Client: What surface does the binder cover on my target, a DUF7344 domain-containing protein from Halobacteriales?

Target: MSNESPYRDDSGKRPSTDPPHVLRAEPAVSRPSFDDIFKLLSEKRRRYAIHHLSTTPEGVATLSDLVEQVAAWETETSVGDVPDDYRKRVEASLHHTHLPKLDDANIIDYDARSESVRYWGQPVLEEYAEHVAAMELPER

Starting binder, a 73-residue minibinder: SIIKRIIRRMERLMTTPLSSEEFQKQHQELYDLIQSALKNPDLDEEEKSIVKFARLLLEYAKEQHEKYLEENQ

Predicted structure:
Amino acid sequence: MSNESPYRDDSGKRPSTDPPHVLRAEPAVSRPSFDDIFKLLSEKRRRYAIHHLSTTPEGVATLSDLVEQVAAWETETSVGDVPDDYRKRVEASLHHTHLPKLDDANIIDYDARSESVRYWGQPVLEEYAEHVAAMELPER
Amino acid sequence: SIIKRIIRRMERLMTTPLSSEEFQKQHQELYDLIQSALKNPDLDEEEKSIVKFARLLLEYAKEQHEKYLEENQ
């Protein structure tokens, strides 16, 4: 009969709930909790990013596309009329903070090297983001 | 915390079938809680953002409930 092992045999204790990198046939969003969705959507810049992605064909955009539209909405200007220093701040926050948070929550796939975004759709998140955006954005 | 209470009450309001009377009561209670949180000087910026988002989503919930009542007359 062997004695109990030292603590070193726990090398495989990674949480199995971490989303795999494996492609899915449909978004198997690990059903983010209502708490998670609420906190993700509490930031206006993230709401605008989701709104844009939800209206983009196939949910595909680049960081540059997101920055242009989000900054235009935040400054209430046309795309292309956004001051360069503001655009750079929006870019930095999307690239370093907001897109990574959405990616960590499995809402999007963000490839920081190619700066490509894919949004697979999350019905509850879209419902809330779209209706709050309708209250915040100029008429469409 | 007050933030956790707001989120939990919002979830119930958005996901639980309620009679019109019970909806009005829970909506008012959540509205009051949100207003109290907005006056709390100790909330950080993230918490303030959460409370402001809750206020917006509460208005959406009311609009959907009113639409439901109209469609079922």
């Amino acid at each position: 009969m062997s004695n109990e092992s030292p603590y070193r045999d726990d090398s495989g204790k990674r949480p199995s709930t971490d989303p795999p990198h494996v492609l899915r046939a449909e978004p198997a969003v690990s059903r983010p909790s209502f708490d998670d969705i609420f906190k993700l959507l509490s930031e206006k810049r993230r709401r605008y990013a989701i709104h844009h992605l939800s209206t983009t064909p196939e949910g595909v955009a680049t960081l540059s596309d997101l920055v242009e539209q989000v900054a235009a909405w935040e400054t209430e200007t046309s795309v292309g009329d956004v001051p360069d220093d503001y655009r750079k701040r929006v870019e930095a926050s999307l690239h370093h903070t907001h897109l990574p948070k959405l990616d960590d929550a499995n809402i999007i796939d963000y490839d920081a090297r190619s700066e490509s975004v894919r949004y697979w759709g999350q019905p509850v998140l879209e419902e809330y983001a779209e209706h709050v955006a309708a209250m915040e954005l100029p008429e469409r | 915390s007050i933030i956790k209470r707001i989120i939990r009450r919002m979830e119930r309001l958005m996901t639980t079938p309620l009679s019109s009377e019970e909806f009005q009561k829970q909506h008012q209670e959540l509205y009051d809680l949100i207003q109290s949180a907005l006056k709390n000087p100790d909330l950080d910026e993230e918490e303030k953002s959460i409370v402001k988002f809750a206020r917006l989503l509460l208005e959406y919930a009311k609009e959907q409930h009113e639409k439901y009542l109209e469609e079922n007359q």

Consultant: A helical, largely hydrophobic patch with charged edges. The binder's first and third helices cover the target's Phe34, Phe38, Leu41, Tyr128, Val132 and their neighbours. The structures and binding effects here may be plausible, but all are computed, not measured.

Client: Is the effect of I50F on the binder's affinity positive, negative or null?

Consultant: Null, or nearly, by prediction. In the third helix, Ile50 rests against the target's Phe38 and Ser42. The ring also reaches Lys39, to no clear benefit, so the starting design remains the baseline.

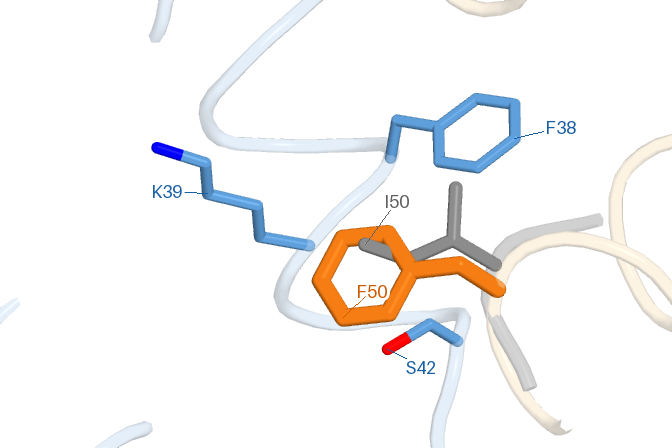
I50F, with the old side chain gray, the new one orange, and target residues Phe38, Lys39 and Ser42 blue. These views use one predicted model apiece and draw its polar contacts as dashes; the text counts only contacts that most of the models share.

Client: What's the verdict on I50F with H65F?

Consultant: Unfavourable, with weaker predicted binding. Phe50 misses the target's Lys39 this time, while binder Ser49 gains a hydrogen bond to the target's Ser42 backbone. As I50F alone is neutral, suspicion falls on H65F, though neither residue at 65 steadily touches the target.

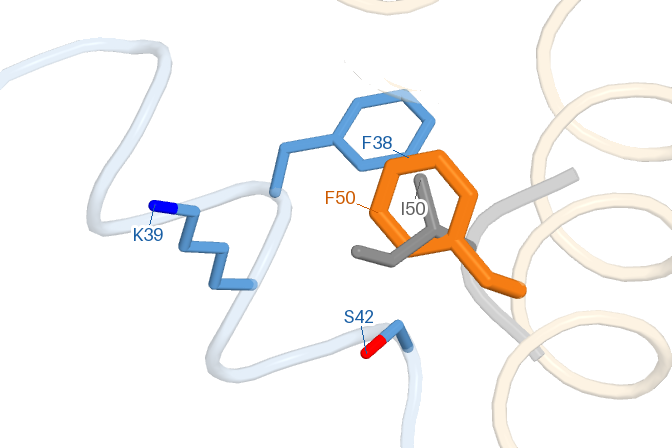
I50F beside target Phe38, Lys39 and Ser42.

Client: Predict the consequence of F53L and L57I for target engagement.

Consultant: Probably weaker engagement. Binder Phe53 nestles among the target's Phe38, Leu41, Ser42, Arg47 and Val132; leucine loses Ser42. One turn along, Ile57 adds Val132 to leucine's partners, Phe38 and Tyr128. The binder shifts, and its Glu59 leaves Met135. Either swap could disturb the fit.

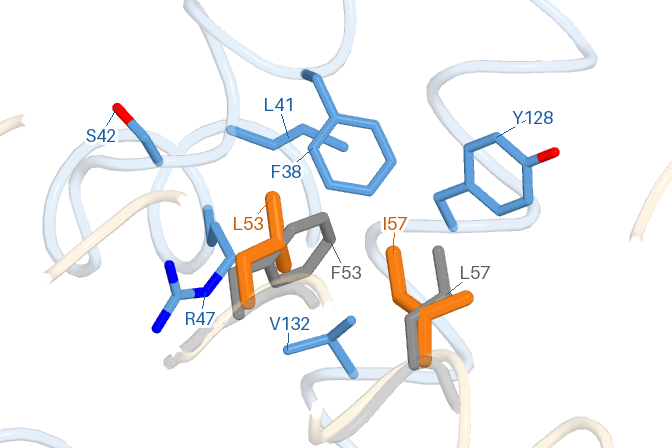
F53L and L57I near target Phe38, Tyr128 and Val132, with the old binder overlaid on the new pose.

Client: How do F53M and Y60E together affect affinity?

Consultant: Very negatively, in the prediction. Met53 keeps the ring's partners. But binder Tyr60 lies against the target's Glu127, Tyr128 and His131, hydrogen-bonding to Glu127, whereas glutamate retains only His131 and may repel Glu127. Binder Leu57 also trades Tyr128 for Val132, which Leu56 loses. This variant can't apportion the blame.

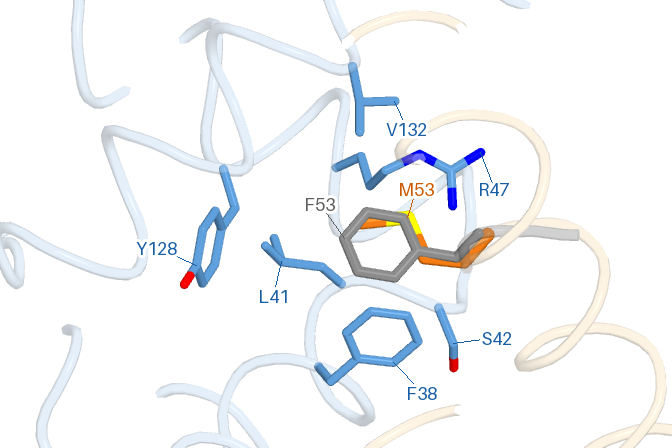
F53M among target Phe38, Leu41, Arg47 and Val132.

Client: Your verdict on E11D plus L56F?

Consultant: Neutral, with predicted binding about unchanged. Asp11, in the first helix, stays on the target's Phe34 and adds a hydrogen bond to Tyr128. Phe56 extends beyond Val132 to Met135 and Glu136. Losses elsewhere, including binder Tyr60's bond to Glu127, may cancel those gains.

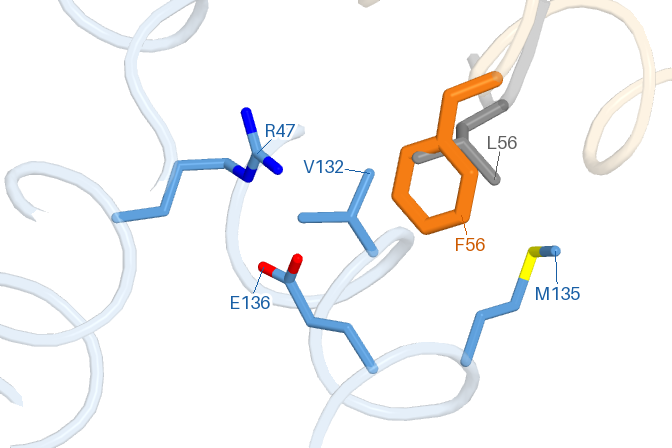
L56F beside target Val132, Met135 and Glu136.

Client: What would M10Q, N40D and I50F do to engagement?

Consultant: Probably strengthen it, so this becomes the baseline. Gln10 keeps methionine's contacts with the target's Phe34 and Phe38, Phe50 adds Lys39, and binder Met14 now meets Phe34. Position 40, in a loop, has no lasting contact either way. I50F alone is neutral, so the other swaps presumably contribute, but neither is isolated.

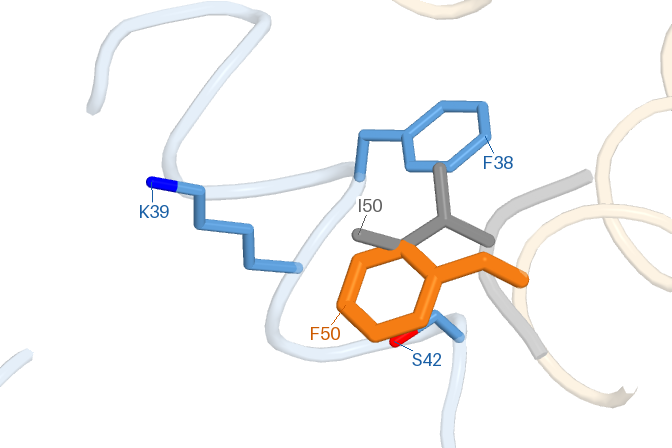
I50F against target Phe38, Lys39 and Ser42.

Client: Is Y60Q positive, negative or null?

Consultant: Strongly negative, as modelled. Glutamine retains the target's His131 but gives up Tyr128 and Glu127, hydrogen bond included. Since it is uncharged, tyrosine's broad ring and long-reaching hydroxyl seem to be what is missed.

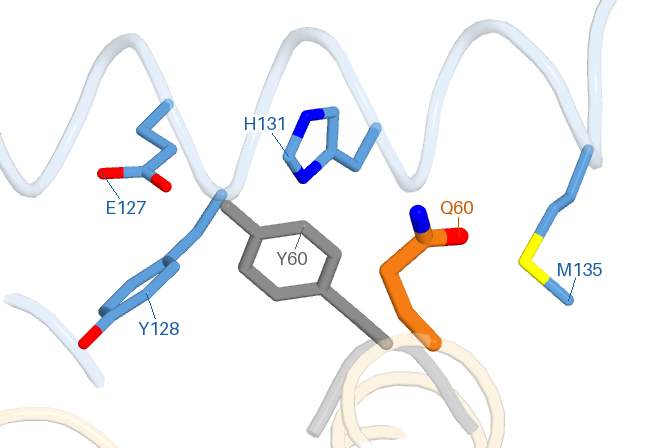
Y60Q with target Glu127, Tyr128, His131 and Met135.

Client: And the verdict on L57M?

Consultant: Unfavourable: weaker binding is expected. Methionine keeps the target's Phe38 and Tyr128 and adds Val132, while binder Ile7 loses Phe38. Isoleucine at 57 also reaches Val132 in a weaker variant, so leucine's shape may matter more than extra reach.

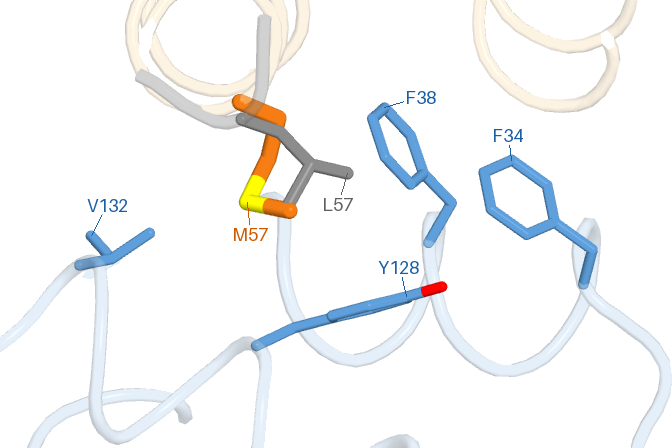
L57M among target Phe34, Phe38, Tyr128 and Val132.

Client: Predict engagement for F53M alone.

Consultant: Probably far weaker. No reliable bound arrangement emerges, so new contacts can't be read. I infer that the hollow around the target's Phe38, Leu41 and Val132 suits a flat, rigid ring better than a flexible chain.

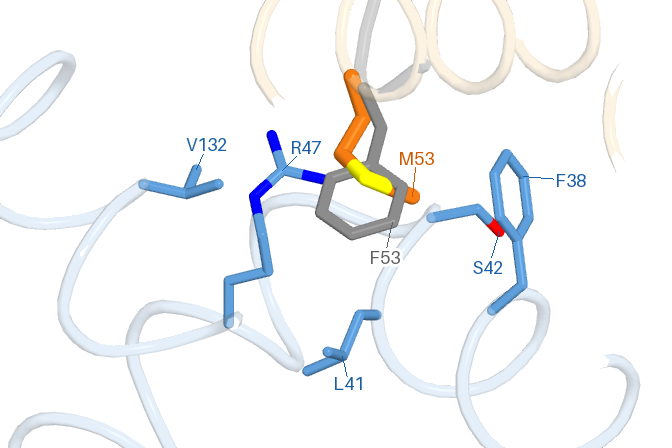
F53M near target Phe38, Leu41 and Val132, with the variant superimposed on the baseline's pose.

Client: What is the effect of F53G, L56M and Y60E?

Consultant: Sharply negative by prediction, and the binder's placement is uncertain. Glycine removes the side chain facing the target's Phe38 and Leu41, and glutamate removes the ring beside Tyr128. Those losses could suffice, so this says little about Met56.

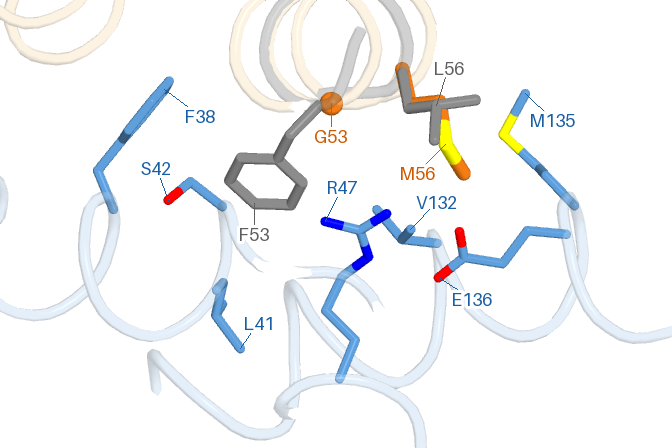
F53G and L56M near target Phe38, Val132 and Met135, with the variant placed on the baseline's pose.

Client: What's the verdict on E11V with L56Y?

Consultant: Very unfavourable for predicted binding, with no trustworthy pose. In the baseline, Glu11 touches the target's Phe34, and Leu56 touches Val132 and Met135. Tyrosine might crowd that spot or bury its hydroxyl, but valine could equally be responsible.

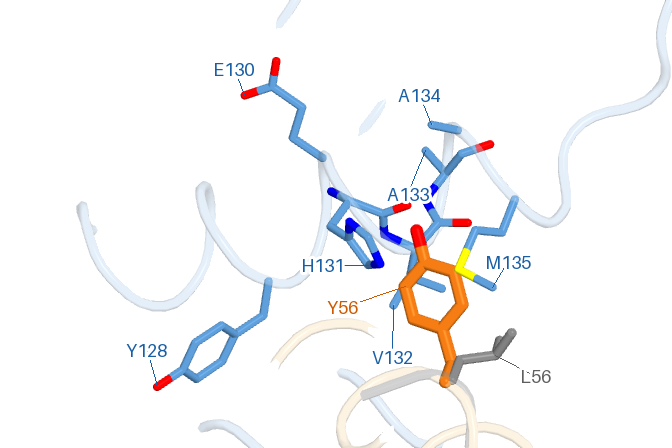
L56Y near target His131, Val132 and Met135, with the variant overlaid on the baseline's pose.

Client: Predict the consequence of S49A and F53Y.

Consultant: Probably much weaker engagement. Position 49 only grazes the target's Ser42 either way. Tyr53 keeps phenylalanine's partners, but the binder shifts, and its Tyr60 moves its hydrogen bond from Glu127 to His131. The added hydroxyl may fit poorly in a greasy hollow, although S49A isn't excluded.

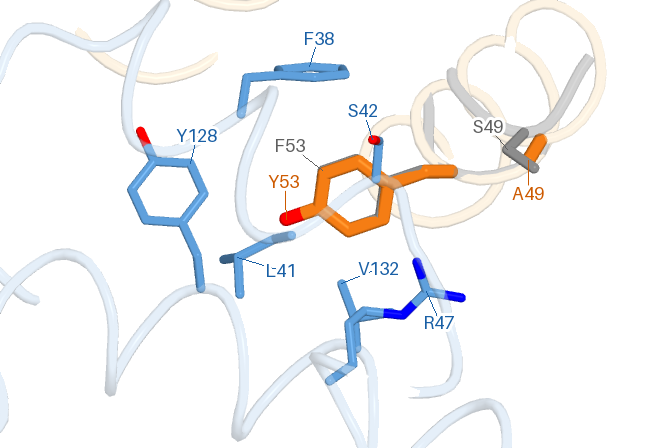
F53Y and S49A near target Phe38, Ser42 and Arg47, with the old binder superimposed on the new pose.

Client: Are Q10E and F53M together positive, negative or null?

Consultant: Heavily negative in the model, which cannot place the binder with confidence. Q10E would put a charge by the target's Phe34 and Phe38, but F53M alone is already very damaging, so glutamate's share is unknown.

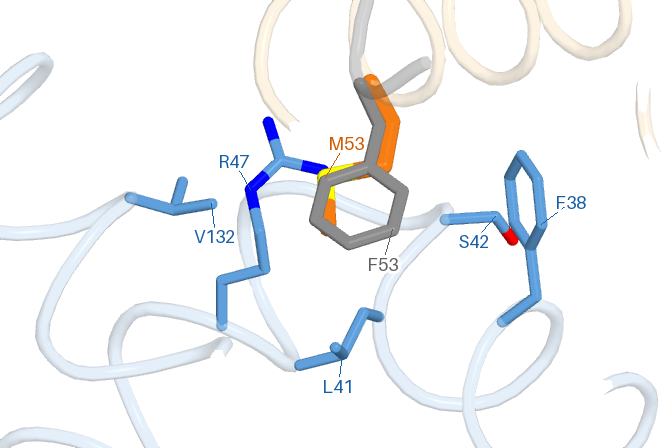
F53M with target Phe38, Leu41, Ser42, Arg47 and Val132.

Client: Your verdict on S20T and K48M?

Consultant: Favourable: predicted binding improves, and both join the baseline. Position 20 is in the second helix and 48 in the third. Neither steadily touches the target before or after, so contacts don't explain the gain.

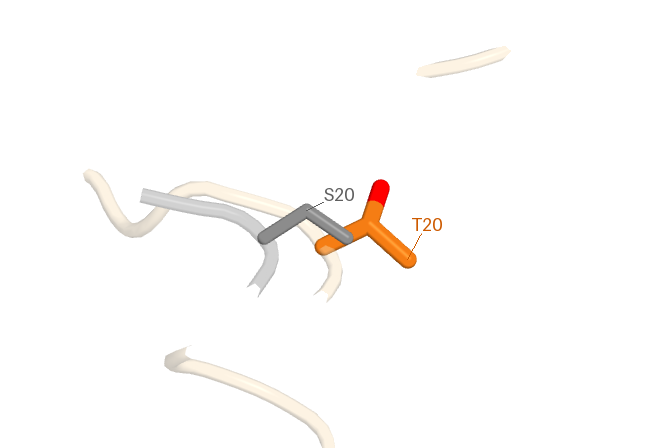
S20T, with no target residue near enough to draw.

Client: What would Q10N do to engagement?

Consultant: Probably weaken it. In this baseline Gln10 touches just the target's Phe34, and so does asparagine. Being a carbon shorter, it may cover that ring less well, though the contacts show no difference.

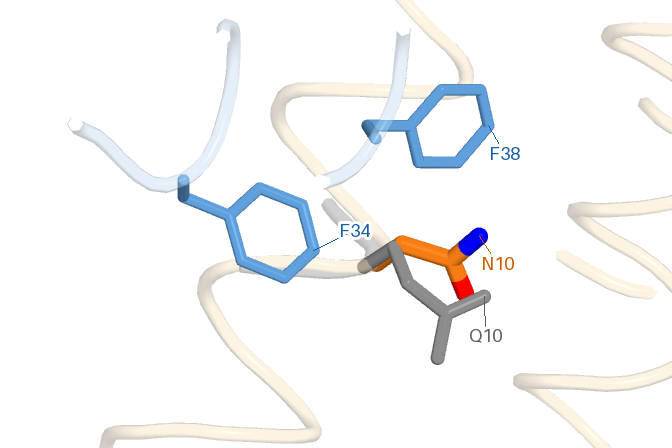
Q10N beside target Phe34 and Phe38.

Client: And the effect of Q64R on affinity?

Consultant: Positive, by prediction, giving a new baseline. Gln64, a turn beyond binder Tyr60, merely brushes the target's Glu127. Long, positively charged arginine forms a salt bridge with it, which likely accounts for the gain even though binder Leu57 loses Phe38.

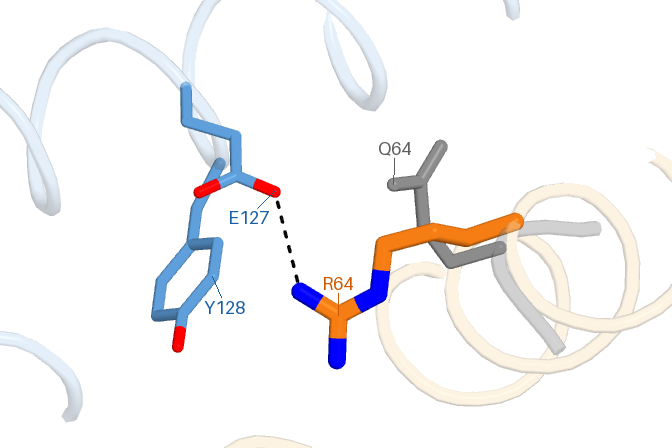
Q64R with target Glu127 and Tyr128.

Client: What's the verdict on I7L with M14H?

Consultant: Very unfavourable, with far weaker binding expected. Both sit in the first helix. Leu7 keeps the target's Phe34 and Phe38 and adds Asp35; His14 keeps Phe34 and Tyr128 and adds a hydrogen bond to the latter. Those contacts don't explain the drop. Polar histidine may replace methionine poorly between aromatic rings, but neither swap is tested alone.

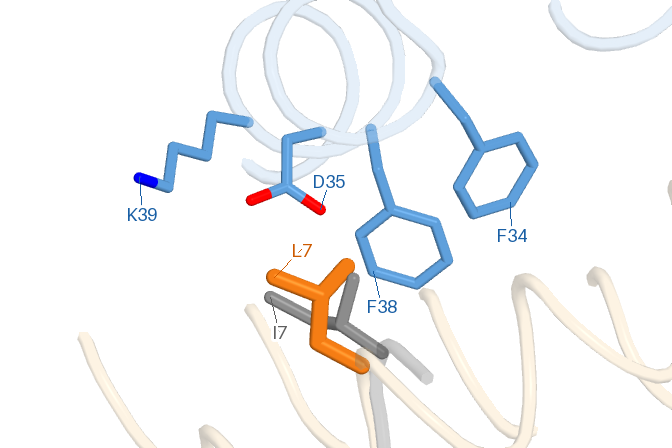
I7L near target Phe34, Asp35, Phe38 and Lys39.

Client: Which design comes out best?

Consultant: The one carrying M10Q, S20T, N40D, K48M, I50F and Q64R. It is predicted to bind far better than the start, with a confidently modelled interface.

Final binder: SIIKRIIRRQERLMTTPLSTEEFQKQHQELYDLIQSALKDPDLDEEEMSFVKFARLLLEYAKERHEKYLEENQ

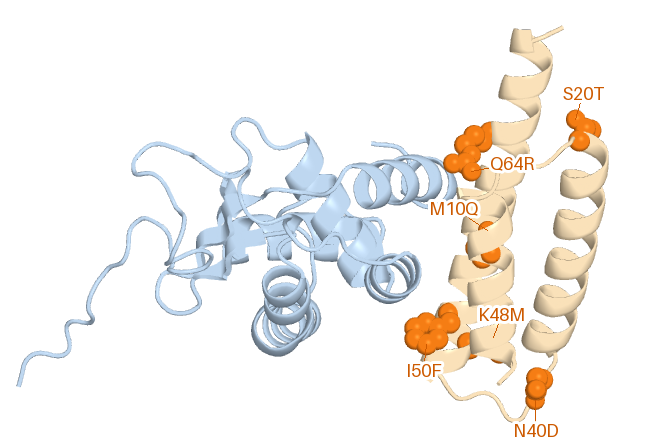
The final complex, with the target pale blue, the binder pale orange and side chains changed from the start as orange spheres.

Client: So what does this target want from a binder?

Consultant: The predictions favour aromatic anchors on the third helix: Phe53 among the target's Phe38, Leu41 and Val132, and Tyr60 against Tyr128 and His131, hydrogen-bonding to Glu127. They also favour a positive Arg64 paired with Glu127, and leucine at 57 beside Tyr128. Binder positions 50 and 56 take hydrophobic side chains and appear to tolerate phenylalanine. On the first helix, Ile7, Gln10, Glu11 and Met14 cover the target's Phe34, with glutamine preferred to asparagine at 10.

They argue against methionine at 53 or 57 and glutamine at 60. Every other replacement of either anchor also fares worse, though only in combined swaps. And extra contacts alone are no assurance of better predicted binding.